A binder for this site had to cover exposed strands on which hydrophobic side chains lay among charged ones, burying the former without stranding the latter, while accommodating nearby loops and a helix. The target was a Flavobacterium protein containing a thiol:disulfide interchange protein DsbD N-terminal domain, and the binder was a 94-residue miniprotein. All structures and shifts in binding described here were computed, not measured.

Target: MQKSISVVLKSIFGKSKKTPKPITWEIKTKKTGFNTYEIHIIAFVSHPWWIYPQESTRDGIFPTAIKFEENTFLSLIGKPQEIGVLKEVYDETSKTKIRFYASAVIFVQEIIVYRQPELLTAKIIFTACTAKGCLNPQEMEFKIELD

Starting design: EEEEEEEVEEVEFKFTTKDLKKLLKDFKKFFKKDATILSFEKIEYEDIVIDIYELEAGEYEFEVIIYPIKENDDDDDDDEYEVLIRIYKYKSDN

In silico complex, binder last:
């Protein structure tokens, strides 16, 4: 009875020596009305990394930017929402607050579609940081099917 | 070389399951003697639910992230979850 999952977990723990990527992104779409959709952008943030909220904050240095390629077939409704646990850390040296997301965060962009496009292109610009330092800003591009 | 690494060894396991209750029950049995739930966070938006557990067992800290993956909404029996288990081992003092 205790043999299946505990044996598997020990095998997995002992076999997999893989440094996680700082951020793993997942994109989903959801039709919310006759011609409206939500684009759900999920960041899975590996410990000990974090990323920043979208807005240029007074204490944020490297905001996350989510950009959609605009065309005549659709329009964006407002800015993406952020759903996650916004955390704060004091930097004693600079005496500033750093606000960030760790573990996971969801960004949600609502759109109106006038004509069904073949693909929607989104770009995500983000910076992953730890207490020891930050990586250079990274850009990822996603092609999204609206069904 | 006087470089001391205070870095945690990081190992990640990623898999899917259709029986989340069994997985959580078996996971708790595996760590029952020394495992402690340090925190639990839940991020919800509509039908997206992300459960984030931080666990401690011995010299290890675990982050278990559970996220539903419903790719084909045509299938009513497609309750499938992606499970990320991240394991951090703090290096002992030398």
């Amino acid at each position: 009875m205790q043999k299946s999952i505990s044996v598997v977990l020990k095998s997995i723990f002992g076999k997999s020596k893989k440094t996680p990527k700082p951020i793993t992104w997942e994109i989903k779409t959801k039709k919310t009305g006759f011609n409206t959709y939500e684009i759900h952008i999920i960041a899975f943030v590996s410990h000990p990394w974090w990323i920043y909220p979208q807005e240029s904050t007074r204490d944020g240095i490297f905001p996350t930017a989510i950009k959609f390629e605009e065309n005549t077939f659709l329009s964006l409704i407002g800015k993406p929402q952020e759903i996650g646990v916004l955390k704060e850390v004091y930097d004693e040296t600079s005496k500033t607050k750093i606000r960030f997301y760790a573990s996971a965060v969801i960004f949600v962009q609502e759109i109106i579609v006038y004509r069904q496009p073949e693909l929607l292109t989104a770009k995500i610009i983000f910076t992953a940081c730890t207490a020891k330092g930050c990586l250079n800003p990274q850009e990822m591009e996603f092609k999204i099917e609206l069904d | 070389e006087e470089e001391e690494e205070e870095e945690v060894e990081e190992v990640e396991f990623k898999f899917t399951t259709k029986d989340l209750k069994k997985l959580l029950k078996d996971f708790k049995k595996f760590f029952k003697k020394d495992a402690t739930i340090l925190s639990f966070e839940k991020i919800e938006y509509e039908d997206i639910v992300i459960d984030i557990y931080e666990l401690e067992a011995g010299e290890y800290e675990f982050e278990v992230i559970i996220y539903p993956i419903k790719e084909n909404d045509d299938d009513d029996d497609d309750d499938e979850y992606e499970v990320l288990i991240r394991i951090y081992k703090y290096k002992s003092d030398n």

The starting sequence served as the first working design, and each variant was compared with the working design of the time.

## Variant 1

F13L + I50V + L84Y had no appreciable effect on predicted binding. On the binder, Leu13 still met target Phe13 while trading Ser16 for Leu9, and the shorter Val50 kept target Phe44 but lost Ala104 and Ile106. Binder Tyr84 added target Thr24. Gains and losses may have balanced, and the starting design was retained.

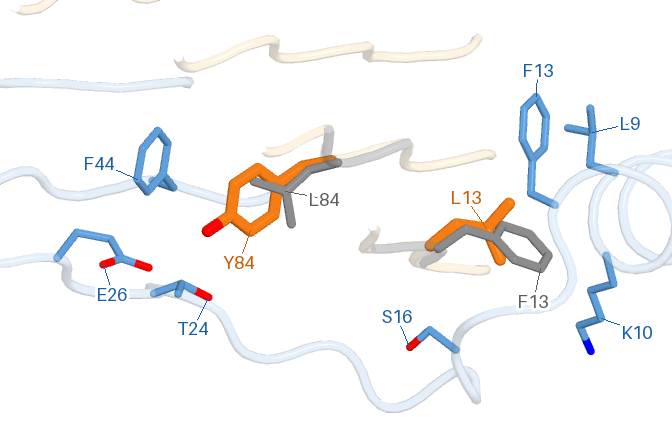
F13L and L84Y near target Leu9, Phe13, Thr24 and Phe44, with old side chains gray, new ones orange and target residues blue. Only one of the repeated predictions is pictured each time, with dashes for its possible hydrogen bonds; only those that persist from model to model count as bonds in the text.

## Variant 2

For E10Y + Y45V + Y67V, the computed verdict was much worse binding, with no reliable placement of the binder. Its Tyr45 had hydrogen-bonded to target Glu38 and Gln81 while lying against His40, Ile83 and Val108, and its Tyr67 and Glu10 had met target Phe44 and Pro20, respectively. Valine offers neither tyrosine's reach nor its hydroxyl, a plausible cause. The variant was dropped.

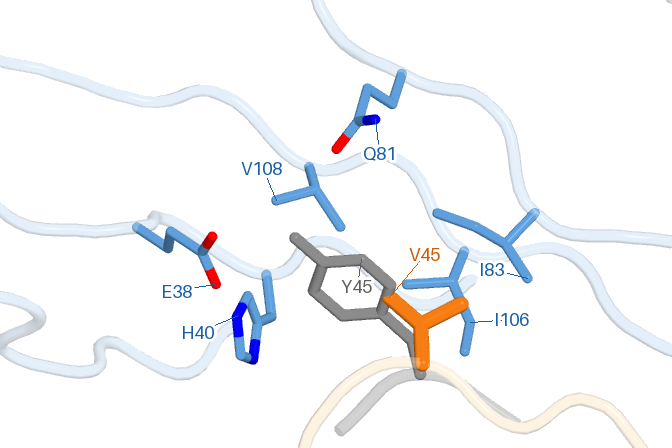
Y45V, laid onto the earlier design's pose, near target Glu38, His40, Gln81 and Ile83.

## Variant 3

Put simply, I43M + F62Y + Y88R was predicted to make the binder hold far less tightly. No dependable complex emerged, and the changes were discarded. Binder Ile43 had rested on target Ile83, Gly84, Ala104 and Ile106, a patch that may suit a branched side chain better than flexible methionine. Binder Tyr88 had hydrogen-bonded to the backbone of target His47, whereas Phe62 had made no lasting contact.

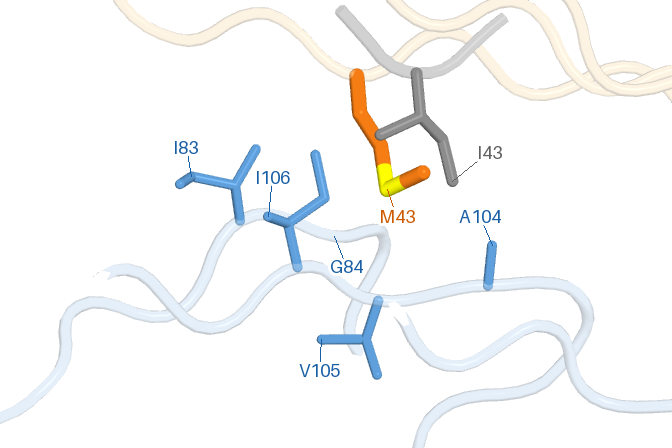
I43M beside target Ile83, Gly84, Ala104 and Ile106.

## Variant 4

The verdict on V11E + K70E + E71R was essentially unchanged predicted binding, so the working design stood. Binder Glu11 formed hydrogen bonds to target Ser6 and Ser16 and a salt bridge with Lys10, where valine had only grazed the surface. Such bonds may scarcely repay the cost of shedding water. Binder positions 70 and 71 stayed peripheral.

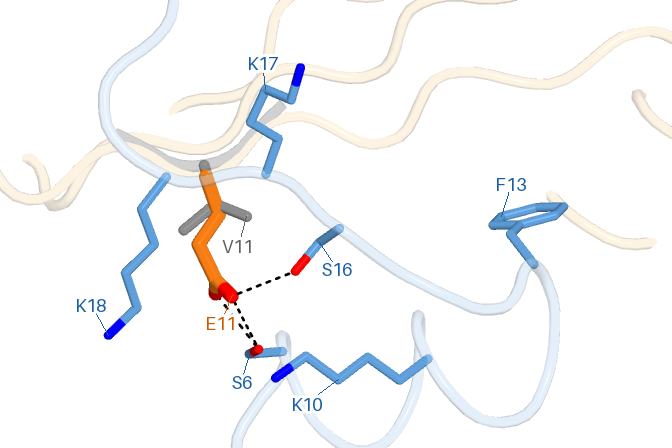
V11E with target Ser6, Lys10 and Ser16.

## Variant 5

I43F + I48K + Y88N greatly weakened predicted binding and was rejected, leaving no trustworthy model of the complex. Binder Ile48 had lain against target His40, Ile42 and Ile106, where a lysine charge would probably be costly to bury. The bulkier Phe43 and the loss of the binder's Tyr88 ring from target His47 could also have contributed.

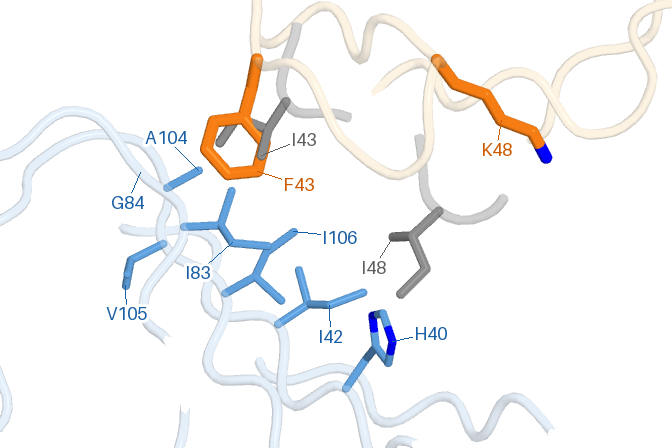
I43F and I48K near target His40, Ile42, Ile83 and Ile106.

## Variant 6

With E12I + F13I + Y67S, modelled binding worsened, and the variant was set aside. Binder Ile12 lost glutamate's contact with target Pro20, and Ser67 did not reach target Phe44. The binder shifted, its Ile13 meeting target Val8, Leu9 and Ile12 instead of Phe13 and Ser16. These new helix contacts apparently did not offset the losses on the strands.

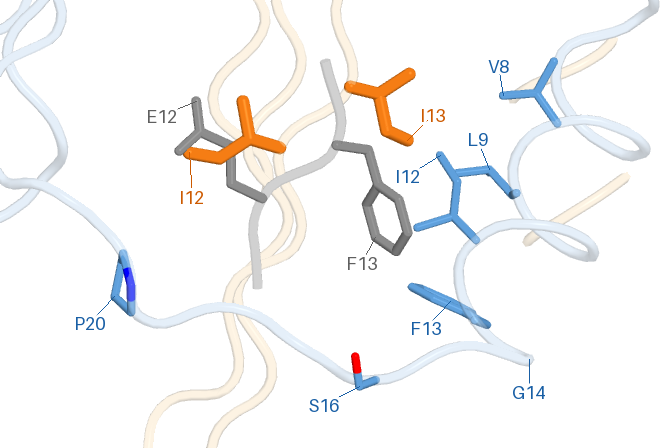
E12I and F13I near target Val8, Leu9, Ile12, Phe13 and Pro20.

## Variant 7

E41Y + D47Y + E63W was expected to make the binder adhere far less tightly, and it was not kept. The binding arrangement became uncertain. Large aromatic groups had replaced the binder's Glu41, which formed a salt bridge with target Lys87, its Glu63, which hydrogen-bonded to target Ser103, and its marginal Asp47. Lost polar pairing and crowding were both possible causes.

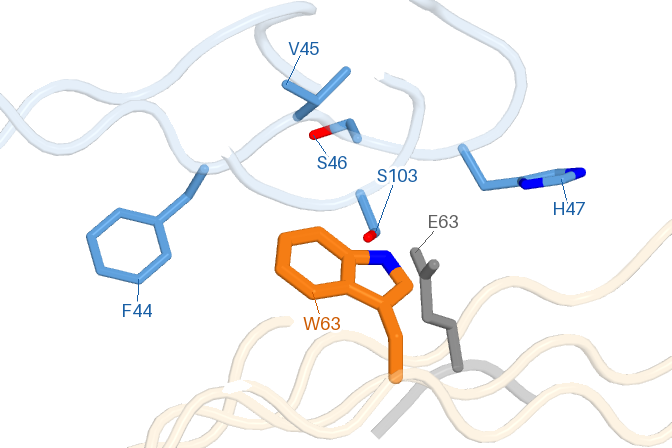
E63W near target Ser46, His47 and Ser103.

## Variant 8

The verdict on F62Y + E63D + E82K was greatly improved predicted binding, and it became the working design. The binder settled differently, bringing its previously unengaged position 62 against target Leu9, while its shorter Asp63 gave up the hydrogen bond to target Ser103. Binder Lys82 made no persistent contact but removed a negative charge near target Glu26, plausibly relieving repulsion. No change could be credited alone, and F62Y had also appeared in the much poorer variant 3.

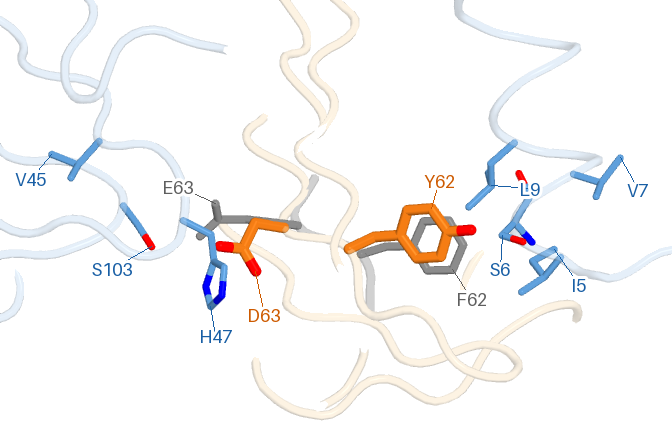
F62Y and E63D near target Leu9, His47 and Ser103.

## Variant 9

F13I + I52A + Y67S sharply weakened predicted binding, so variant 8 remained the working design. Binder Ile13 gained target Ile12, but Ala52 only brushed target Ser103, and Ser67 abandoned the tyrosine's contacts with target Ile42 and Phe44. As in variant 6, uncovering this hydrophobic surface was a likely cost.

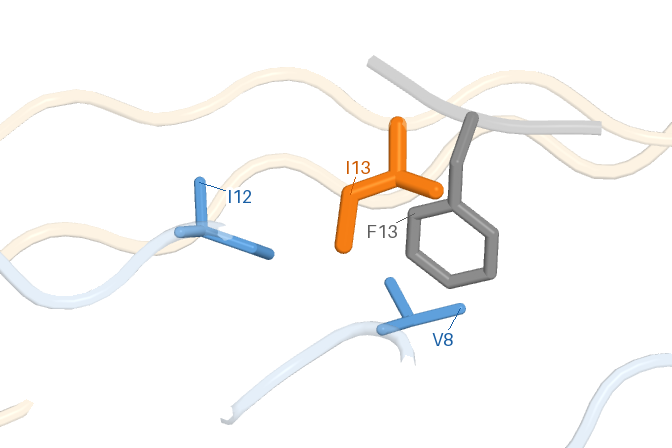
F13I near target Val8 and Ile12, with the old binder laid onto the new pose.

## Variant 10

For D19N + D34N + K89R, the computed verdict was improved binding, and all three changes were carried forward. The binder's neutral Asn34 settled against target Ser4 and Ile5, perhaps because an amide is easier to bury than a carboxylate. Its Arg89 reached target Phe13, whose ring could accommodate a flat guanidinium group, while Asn19 stayed out of contact. Binder Asp63 also gained a hydrogen bond to target His47.

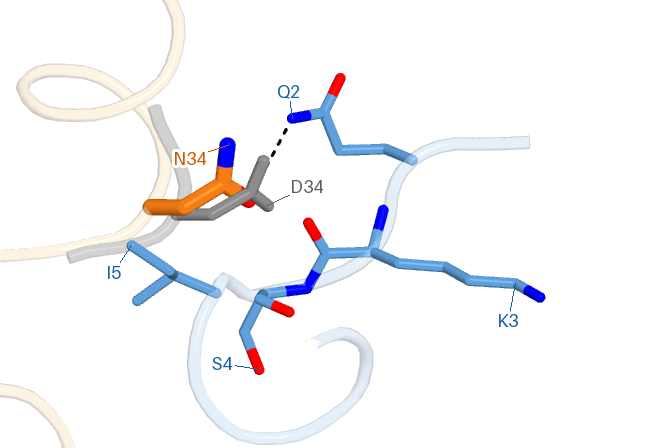
D34N beside target Ser4 and Ile5.

## Variant 11

In short, E6D + I69L + I87N was predicted to loosen the binder's hold, and it was dropped. Binder positions 6 and 69 made only glancing contacts before and after. Binder Ile87, however, had nestled against target Leu9 and Phe13, whereas Asn87 hydrogen-bonded to the backbone of target Ile12 in a shifted complex. That bond was probably a poor substitute for hydrophobic burial.

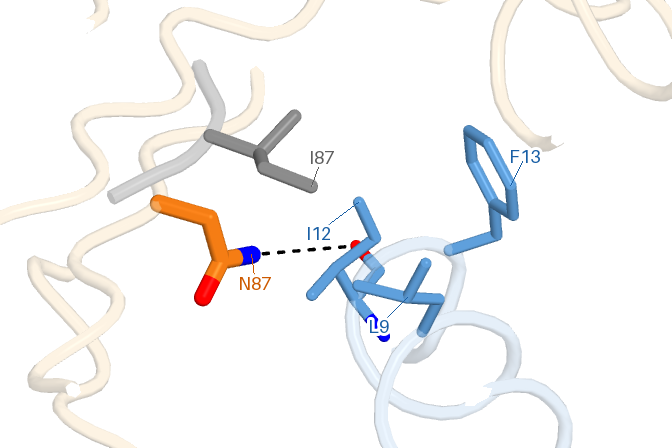
I87N with target Leu9, Ile12 and Phe13.

## Variant 12

The verdict on E41D + I43V + R89L was greatly reduced predicted binding, and the working design was kept. As the binder shifted, its Asp41 lost the salt bridge to target Lys87, its Val43 lost target Ala104, and its Leu89 left target Phe13. Each replacement was shorter, suggesting that reach mattered even where charge or hydrophobicity was conserved.

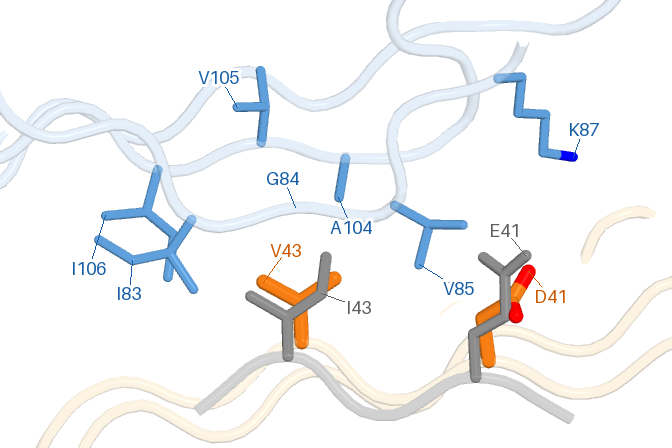
E41D and I43V near target Ile83, Val85, Lys87 and Ala104.

## Variant 13

D63Q + Y67G + R89K weakened predicted binding and was not adopted. Binder Gln63 still hydrogen-bonded to target His47, now through that residue's backbone. Binder Gly67 surrendered most of the tyrosine's contact with target Glu26, Ile42 and Phe44, and Lys89 only skimmed target Phe13. Positive charge alone seemed unable to reproduce arginine's contact.

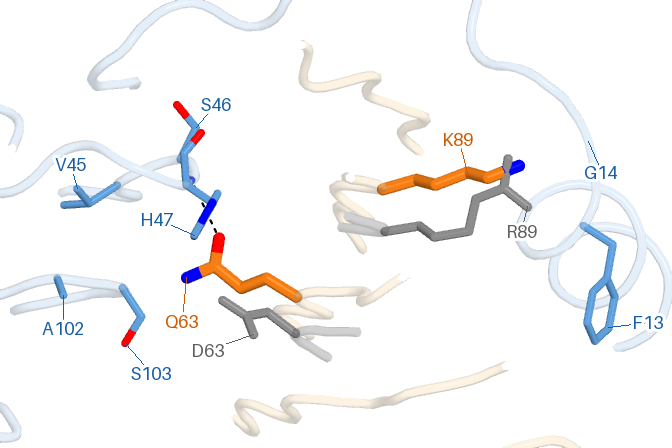
D63Q and R89K near target Phe13 and His47.

## Variant 14

With I48L + I69L + R89H, modelled binding worsened markedly, and the variant was discarded. In a displaced binder, Leu48 kept target His40 but lost Ile42 and Ile106, suggesting that branching mattered as well as size. Binder His89 lost target Phe13, while Leu69 remained marginal.

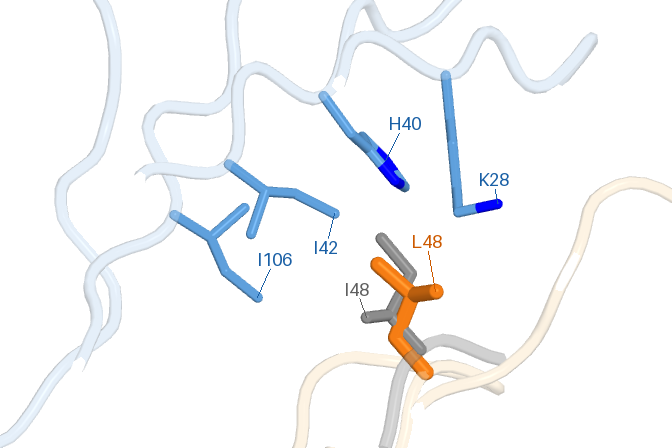
I48L near target His40, Ile42 and Ile106.

## Variant 15

Put simply, V8T + A35S + I48S was predicted to make the binder hold less tightly, so it was not retained. Binder Thr8 kept target Pro20 and hydrogen-bonded to the backbone of His47, while Ser35 lost a faint contact with target Ile5. The binder moved, and its small, polar Ser48 left target His40, Ile42 and Ile106, probably the main loss.

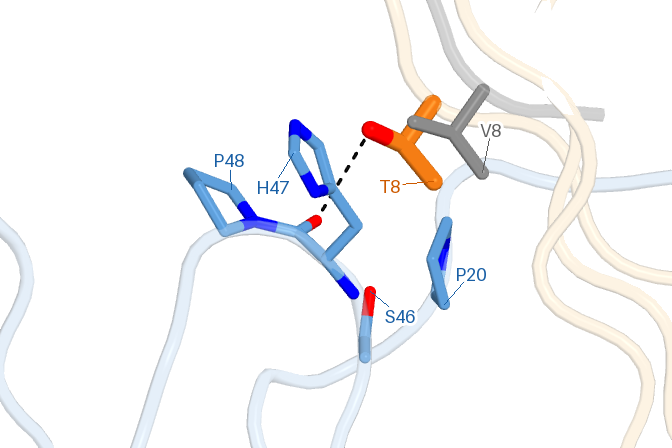
V8T with target Pro20 and His47.

## What the predictions favored

Variant 10 was the best design overall. It carried D19N + D34N + F62Y + E63D + E82K + K89R, had a confidently modelled interface and was predicted to bind far better than the start.

Final design: EEEEEEEVEEVEFKFTTKNLKKLLKDFKKFFKKNATILSFEKIEYEDIVIDIYELEAGEYEYDVIIYPIKENDDDDDDDEYKVLIRIYRYKSDN

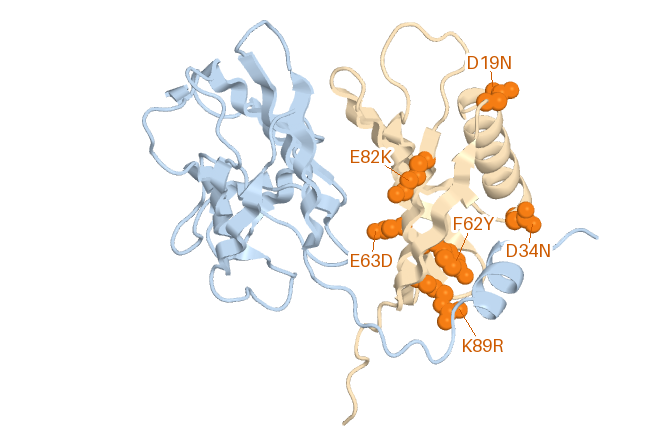
The final complex, with the target pale blue, the binder pale orange and side chains that differ from the start as orange spheres.

Because changes always came in groups, preferences at single positions remained inferences. On the target's strands, the predictions favored binder isoleucines at 43 and 48, covering the surface around target Ile83, Ile106 and Ile42, and binder tyrosines at 45 and 67, meeting target Glu38 and Phe44, respectively. At the rim, they favored binder Glu41, long enough to reach target Lys87, and a small hydrogen-bonding residue at 63 beside target His47.

Around the target's helix, the favored binder residues were neutral Asn34 at Ile5, Tyr62 and hydrophobic Ile87 at Leu9, and Arg89 at Phe13. The predictions argued against shrinking the binder's interface tyrosines, reshaping its Ile43 or Ile48, trading hydrophobic contacts for polar ones and, more tentatively, placing an acid near target Glu26.